Designing a minibinder against TraR

The target is the transcriptional activator protein TraR from Rhizobium radiobacter.

Target sequence: MQHWLDKLTDLAAIEGDECILKTGLADIADHFGFTGYAYLHIQHRHITAVTNYHRQWQSTYFDKKFEALDPVVKRARSRKHIFTWSGEHERPTLSKDERAFYDHASDFGIRSGITIPIKTANGFMSMFTMASDKPVIDLDREIDAVAAAATIGQIHARISFLRTTPTAEDAAWLDPKEATYLRWIAVGKTMEEIADVEGVKYNSVRVKLREAMKRFDVRSKAHLTALAIRRKLI

Starting binder sequence: MSQAELFRLTNKKFLIEAMAFFRKEYEGGTLSREKTKAFLERFLRENPHLNDKERLFITITVQTMFDLLESLQQ

The predicted pose of the binder on its target:
């Protein structure tokens, strides 16, 4: 058990190849009695994943748009810190489509698991799942909860640094027009009023703010404004 | 020794201390956000060689451990 802590420390180094990380994650999941793992990072633009799930399951998942049906993703969005799930135990309360999702997952040994929704400093959601080919998980009886928490904490921290590069954050700033428009938003101007004041077309203001929202990965002008003020970009 | 090797050793020290702290508080039913913050602040103060990224790494680990263990006590 404690020699796994040494191996975890080696694998959790801030620098490292993603391939080596994936192999280490598979070994750690197996050590805790799970057959698979998936780390998802969810931004409004796209979902990225680090996982050892079978490639055919991954292809099926995206081809059938299972992210919209996946009960595990739905529960993770509803703000639970950690939860267990079982497709078989939940079956009486599932819709037809949700039952089909779990039936497909079970064909790939994904029958039950534990999922940690993880809030990041920027308000994005990540989730880490370890999955089992058993019908139900008894975490308190079979898992050293403190060792598992340390492992998950290190994995989340490491993947956060892999997915967030300093140059990406340093490059995420406002150009002069975007900053000017956002300062007007901050004092309560509408986009039509901004266009009039700045002597430009309404659509020019709308497109600039939309592109800034994409680049900063936020879904509203209010969120962009708050982030810009907090980071002193305006 | 390199900065990366120094962090690796400090992170191992951190994990040993954090697991001891959380094992005591979680198994004792006395886990609290305030005690967890105090543990984190003490560790960072005692290890001033950590740069900002390394401090954030340790902080994220502690926050994640607390959130997980708190949810399991329900």
């Amino acid at each position: 058990m404690q020699h796994w802590l040494d191996k975890l420390t080696d694998l959790a180094a801030i620098e490292g190849d993603e391939c080596i990380l994936k192999t280490g994650l598979a070994d750690i999941a197996d050590h805790f009695g799970f057959t698979g793992y998936a780390y998802l990072h969810i931004q409004h633009r796209h979902i990225t994943a680090v996982t050892n799930y079978h490639r055919q399951w991954q292809s099926t998942y995206f081809d059938k748009k299972f992210e919209a049906l996946d009960p595990v993703v739905k529960r993770a969005r509803s703000r639970k810190h950690i939860f267990t799930w079982s497709g078989e135990h939940e079956r009486p309360t599932l819709s037809k489509d949700e039952r089909a999702f779990y039936d497909h997952a079970s064909d790939f040994g994904i029958r039950s698991g534990i999922t940690i929704p993880i809030k990041t400093a920027n308000g994005f959601m990540s989730m880490f799942t370890m999955a089992s080919d058993k019908p139900v998980i008894d975490l308190d009886r079979e898992i050293d909860a403190v060792a598992a928490a340390a492992t998950i904490g290190q994995i989340h921290a490491r993947i956060s640094f892999l997915r967030t590069t300093p140059t990406a954050e340093d490059a995420a700033w406002l150009d002069p027009k975007e900053a000017t428009y956002l300062r007007w938003i901050a004092v309560g101007k509408t986009m039509e009023e901004i266009a009039d004041v700045e002597g430009v077309k309404y659509n020019s203001v709308r497109v600039k703010l939309r592109e800034a929202m994409k680049r900063f990965d936020v879904r509203s002008k209010a969120h962009l404004t708050a982030l810009a003020i907090r980071r002193k970009l305006i | 020794m390199s900065q990366a090797e120094l962090f690796r050793l400090t992170n191992k020290k951190f994990l040993i201390e954090a697991m001891a702290f959380f094992r005591k508080e979680y198994e004792g039913g006395t886990l609290s956000r305030e005690k967890t913050k105090a543990f984190l602040e003490r560790f960072l103060r005692e290890n001033p060689h950590l740069n900002d990224k390394e401090r954030l790494f340790i902080t994220i680990t502690v926050q994640t451990m607390f959130d997980l263990l708190e949810s399991l006590q329900q």

All structures and binding changes described here are computed predictions, not laboratory measurements.

1. In helix 1 of the starting binder, the first reference, Ile16 rests on target Leu5, while Arg23 forms a salt bridge with target Asp144 and touches Val146. Is predicted binding lower or higher after I16K and R23Y? Neither; it is essentially the same, so the reference stays. Lys16 only grazes the target, while Tyr23 hydrogen-bonds to Asp144 and still covers Val146, which may offset the lost salt bridge.

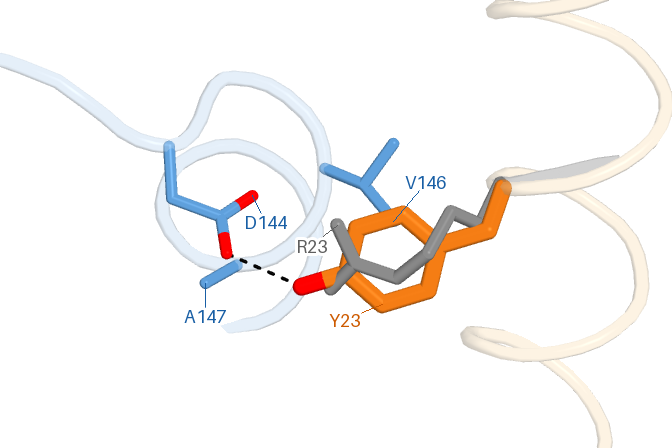
R23Y near target Asp144 and Val146, with the old binder overlaid on the new pose (old side chain gray, new orange, target blue). Throughout, dashed lines are the polar contacts of just the one model drawn; only those that persist from model to model count as bonds in the text.

2. Binder Met19, in helix 1, lies against target Val146 and Ala150. Does M19K make this a weaker binder in the prediction? Not weaker but stronger, and this mutant becomes the reference. Lys19 keeps both contacts, probably through its hydrocarbon stem. Elsewhere, binder Gln63 gains a hydrogen bond to the backbone of target Ala171, but two salt bridges disappear, so the contacts offer no simple explanation.

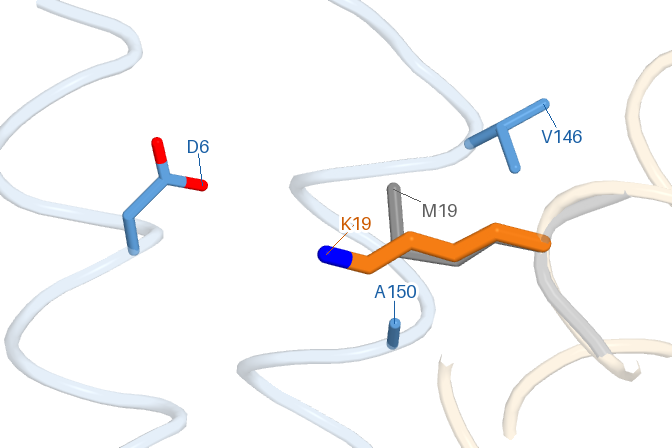
M19K near target Asp6, Val146 and Ala150, with the old binder overlaid.

3. In binder helix 3, Leu56 touches target Phe161, Pro166 and Thr167, Asp67 grazes target Lys119, and Leu68 meets target Ile116 and Ala149. Are L56M, D67E and L68F together predicted to be affinity-enhancing, affinity-reducing or neutral? Affinity-enhancing, and all three are kept. Phe68 adds target Ile82, Met56 trades Thr167 for Ala171, Glu67 stays peripheral, and binder Lys19 gains a salt bridge to target Asp6. The ring may fill its hydrophobic patch better, though no edit can be credited alone.

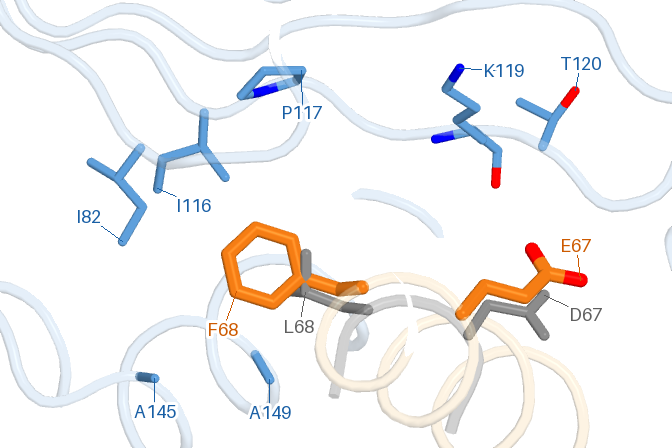
L68F and D67E near target Ile82, Ile116, Lys119 and Ala149.

4. Also in helix 3, Phe57 nestles among target Ala12, Gln154, Ala157, Arg158 and Phe161, and binder Ile60 touches target Ala157 and Pro166. Do F57W and I60V do anything to predicted binding? Yes, they weaken it. Trp57 keeps its partners and hydrogen-bonds to Gln154, while Val60 exchanges Pro166 for target Asp170 and Ala171. Either the bulkier ring or the shorter valine could fit less well.

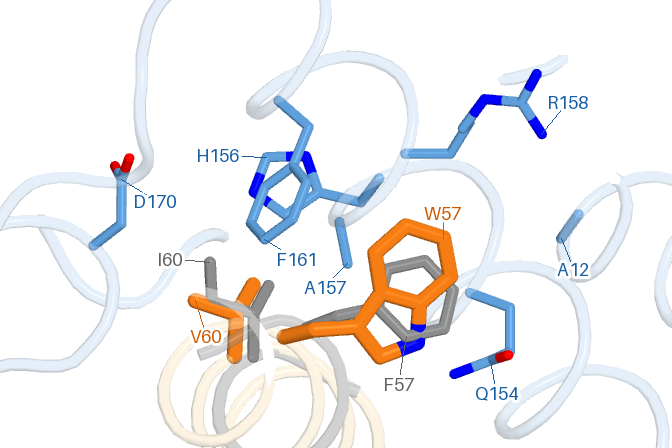
F57W and I60V near target Gln154, Ala157 and Phe161.

5. Binder Gln63, in helix 3, hydrogen-bonds to the backbone of target Ala171 and leans on Trp173. Does the Q63K mutant show enhanced predicted affinity over the reference? No, it is comparable. Lys63 touches both residues but loses the hydrogen bond and approaches the positive target Arg231, suggesting that this bond is dispensable.

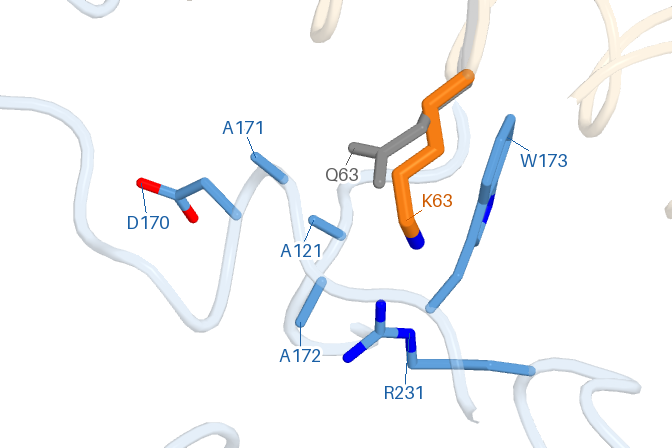
Q63K near target Ala171, Trp173 and Arg231.

6. Binder Lys12, in helix 1, skims target Asp10, and Leu69, in helix 3, covers target Ala145, Val146 and Ala149. Is modelled binding lower or higher after K12N and L69W? Neither; it hardly moves. Both new residues keep the old partners, so this small nonpolar patch seems to accept a large ring without obvious benefit.

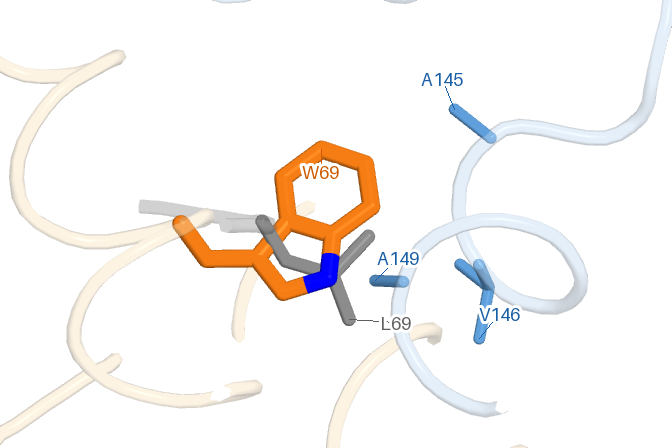
L69W near target Ala145, Val146 and Ala149.

7. Binder Phe68 spans target Ile82, Ile116 and Ala149. Might F68V give a weaker binder? Yes, it is predicted to be weaker than the reference. Val68 reaches only Ala149. Valine is hydrophobic too, but apparently too short to cover the two isoleucines.

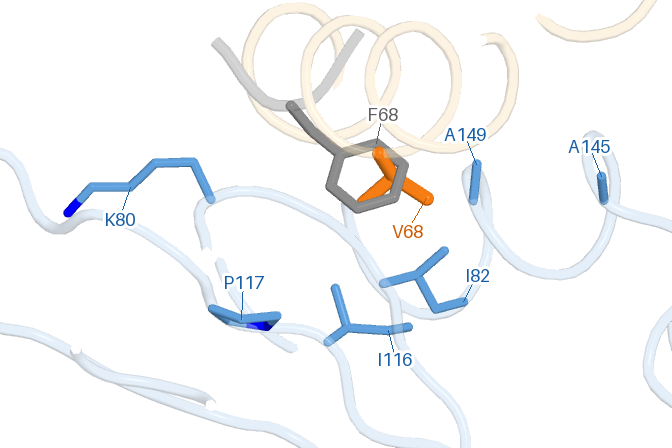
F68V near target Ile82, Ile116 and Ala149.

8. Binder Phe57 sits between target Ala12 and the helix bearing Gln154, Ala157, Arg158 and Phe161. Does F57G count as enhancing, reducing or neutral for computed affinity? Reducing. Gly57 makes only faint contact with Ala157 and Phe161. Removing the ring probably leaves a gap, and glycine may also loosen the binder's helix.

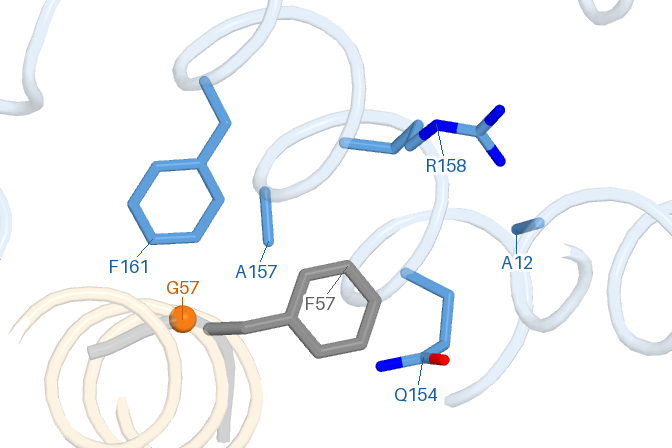
F57G near target Ala12, Ala157 and Phe161.

9. Near the end of binder helix 3, Ser71 touches target Lys80. Does S71Y affect predicted binding at all? Yes, it weakens it greatly. Tyr71 hydrogen-bonds to the backbone of target Ala76, Arg77 and Arg79, yet helix 1 loses contacts with target Ala13 and Asp6. Accommodating the large ring may shift the whole binder.

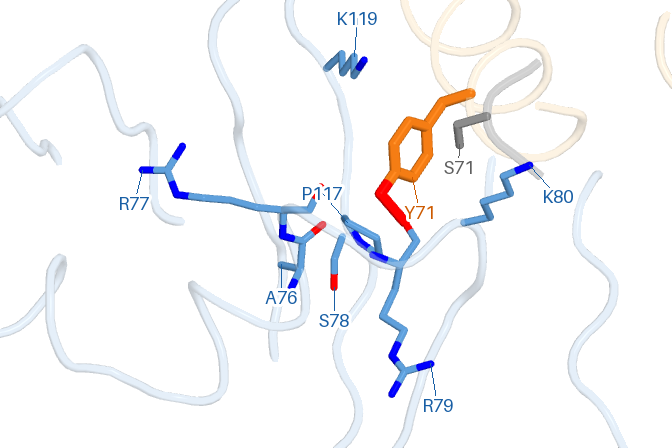
S71Y near target Ala76, Arg77, Arg79 and Lys80.

10. Binder Leu15, in helix 1, rests on target Thr9 and Gln154, while binder Glu67 brushes target Lys119 and Thr120. Does the mutant with L15S and E67Y have better predicted affinity than the reference? No, it is diminished. Tyr67 settles against target Thr120, Ala121 and Leu233, but Ser15 scarcely reaches its partners. Losing the leucine may be the cost, though the edits are not separated.

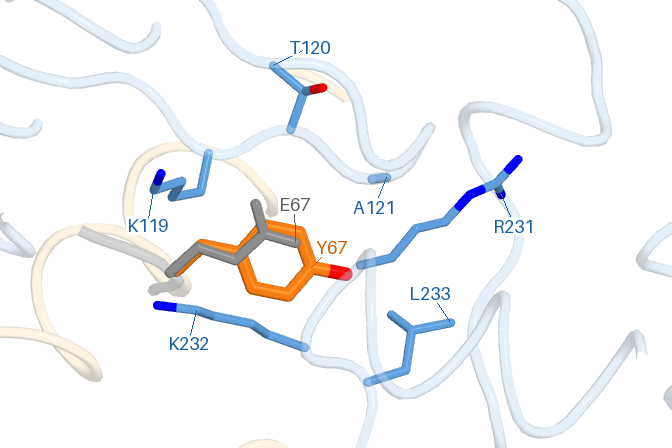
E67Y near target Thr120, Ala121 and Leu233.

11. Gln3 and Leu9, in binder helix 1, make no lasting contact with the target. Is predicted binding lower or higher after Q3H and L9A? Slightly higher, and this mutant becomes the reference. Neither His3 nor Ala9 engages the target, so the contacts do not explain the small gain.

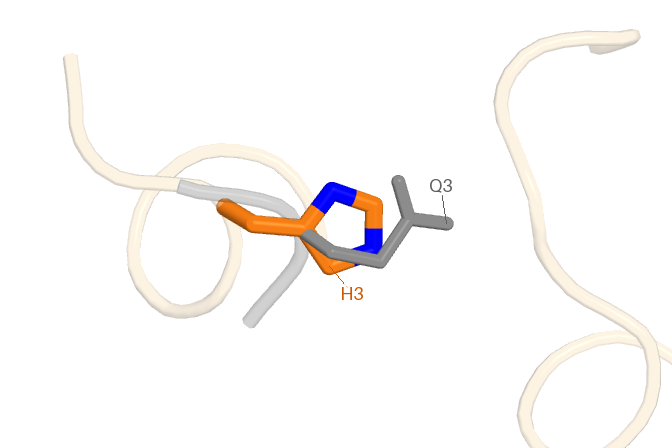
Q3H, with no target residue close enough to draw.

12. Binder Phe57 now touches target Ala12, Gln154, Ala157 and Arg158, binder Gln63 has no steady partner, and binder Phe68 meets target Ile116, Ala148 and Ala149. Would F57Y, Q63K and F68V make a weaker binder? Yes, by the prediction. Tyr57 hydrogen-bonds to Ala12 and Gln154, Lys63 nears target Arg231, and Val68 retains only Ala149. Since F68V lowers predicted binding alone, it is a plausible cause.

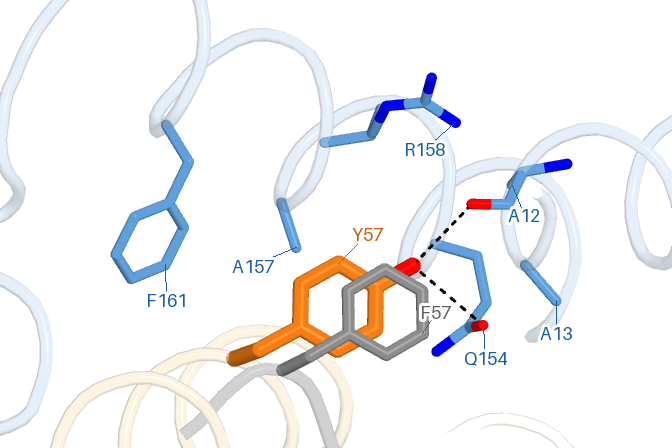
F57Y near target Ala12, Gln154 and Phe161.

13. Tyr26, in binder helix 1, leans on target Ala145. Is Y26F expected to be affinity-enhancing, affinity-reducing or affinity-neutral? Affinity-neutral. Phe26 keeps the contact, which suggests that the hydroxyl contributes little against this nonpolar residue.

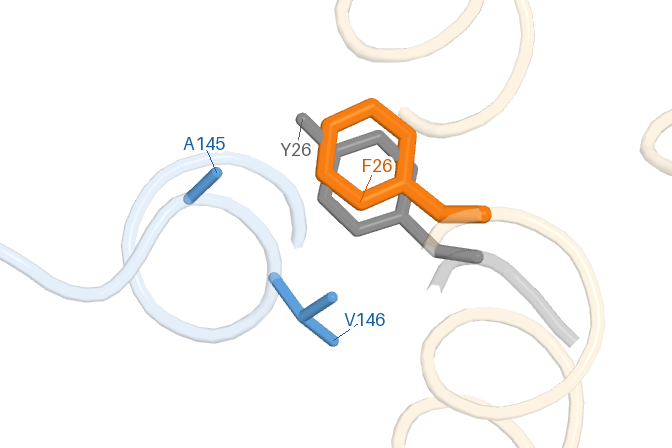
Y26F near target Ala145 and Val146.

14. Lys53, in binder helix 3, forms a salt bridge with target Glu15 and lies on Phe161. Does K53R do anything to modelled binding? Not really; it is neutral. Arg53 stays on Phe161 without the salt bridge, so that pairing may matter little, or small gains elsewhere may compensate.

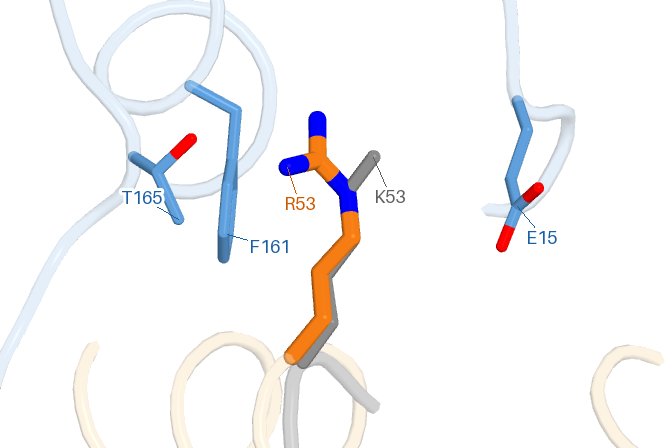
K53R near target Glu15 and Phe161.

15. Lys37, in binder helix 2, has no stable target contact. Does the K37R mutant show enhanced computed affinity over the reference? No, the two are comparable. Arg37 also finds no partner, and keeping the same charge outside the interface presumably disturbs little.

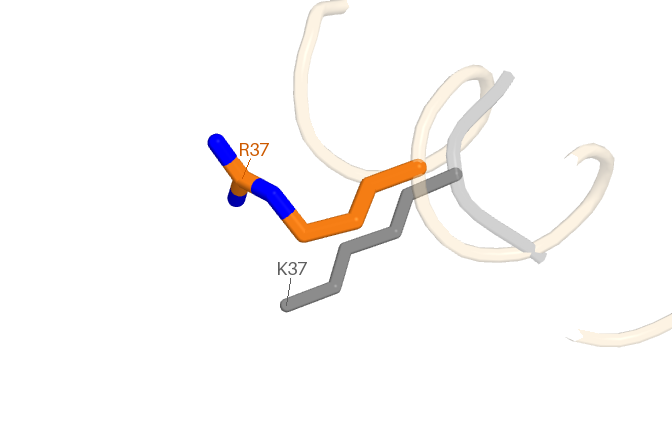
K37R, with no target residue near enough to show.

16. Binder Lys19 pairs with target Asp6 and touches Val146 and Ala150. Binder Lys53 and Met56 share target Phe161, and also reach Glu15 and Pro166, respectively. Is predicted binding lower or higher after K19M, K53R and M56L? Much lower. Both salt bridges vanish, although Met19 adds target Trp4 and Ala147 and Leu56 keeps its partners. K53R is neutral alone, so suspicion falls on the two reversions, especially K19M, which undoes an edit favored on its own.

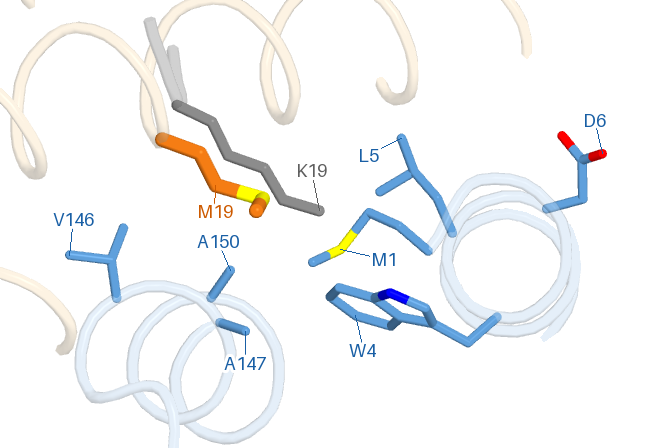
K19M near target Trp4, Asp6, Val146 and Ala150.

17. Along binder helix 3, Phe57 touches target Ala12, Gln154, Ala157 and Arg158, Glu67 grazes target Lys119, and Leu72 rests on target His81. Do F57H, D67E and L72Q in reverse at position 67, that is F57H, E67D and L72Q, weaken the binder? Yes, predicted binding is weaker. Asp67 touches Lys119 and Gln72 gains hydrogen bonds to target Lys80 and His81, but His57 contacts only target Ala157 and Phe161. Its smaller, more polar ring may be responsible, though it is not tested alone.

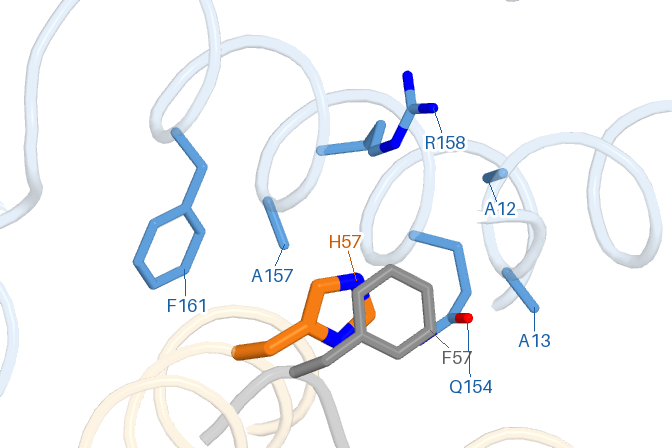
F57H near target Ala12, Ala157 and Phe161.

18. In the reference, Phe57 holds the same four partners, Ser71 has no steady one, and Leu72 touches target His81. Are F57Y, S71K and L72E together enhancing, reducing or neutral for predicted affinity? Strongly reducing. Tyr57 loses target Ala12 and Gln154, Lys71 approaches target Lys119 and Lys232, and Glu72 stays on His81. Charge repulsion and a poorly seated ring could both contribute.

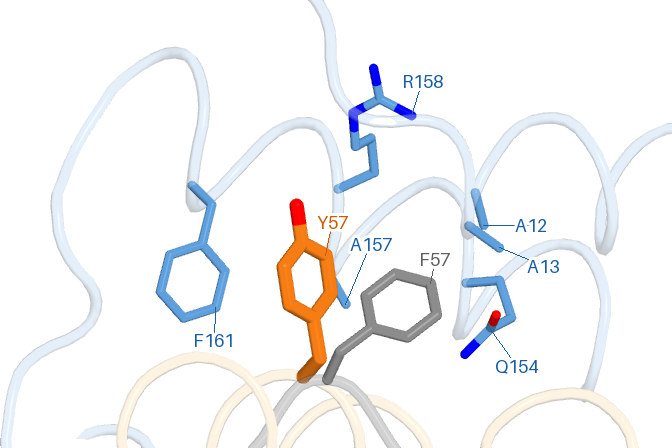
F57Y near target Ala157, Arg158 and Phe161.

19. Binder Leu15 lies against target Thr9 and Gln154. Does L15E change computed binding at all? Yes, it weakens it sharply. Glu15 of the binder keeps both contacts and hydrogen-bonds to Gln154, but sits close to target Asp10. Repulsion between the acids, and perhaps the cost of partly burying a charge, likely outweighs the new bond.

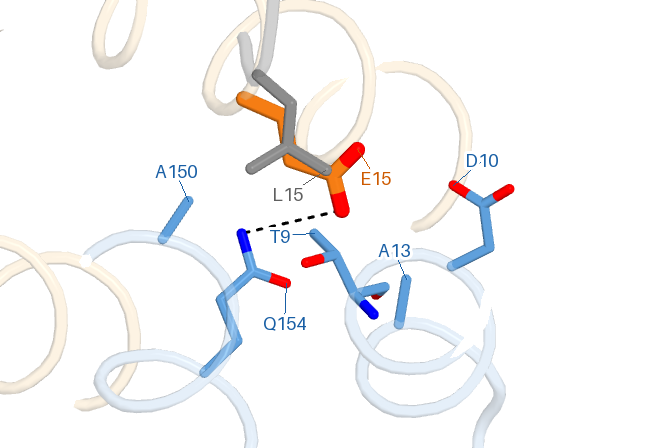
L15E near target Thr9, Asp10 and Gln154.

The best design is mutant 11, carrying Q3H, L9A, M19K, L56M, D67E and L68F. It is predicted to bind far better than the start, with a confidently modelled interface.

Final binder sequence: MSHAELFRATNKKFLIEAKAFFRKEYEGGTLSREKTKAFLERFLRENPHLNDKERMFITITVQTMFEFLESLQQ

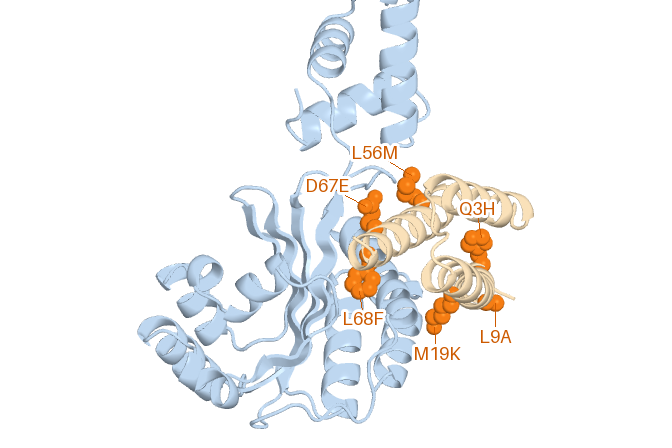
The final complex, with the target pale blue, the binder pale orange and the side chains changed from the start as orange spheres.

The predictions favor a binder that meets TraR with helices 1 and 3, laying nonpolar side chains along the target helix from Ala145 to Phe161. On helix 3, they favor phenylalanine at 57, between target Ala12 and Ala157, and at 68, where it reaches target Ile116. On helix 1, they favor leucine at 15 and lysine at 19, whose stem covers target Val146 and Ala150 while its charge can pair with Asp6. Methionine at 56 belongs to a favored combination, and binder positions 26, 37, 53 and 63 tolerate the single edits tried.

The predictions argue against an acid at 15, glycine at 57, a short side chain at 68 and a bulky one at 71. Other rings at 57 and lysine at 71 also look unfavorable, though they appear only alongside other edits. Extra hydrogen bonds do not reliably improve predicted binding when they come with disturbed packing or a nearby like charge.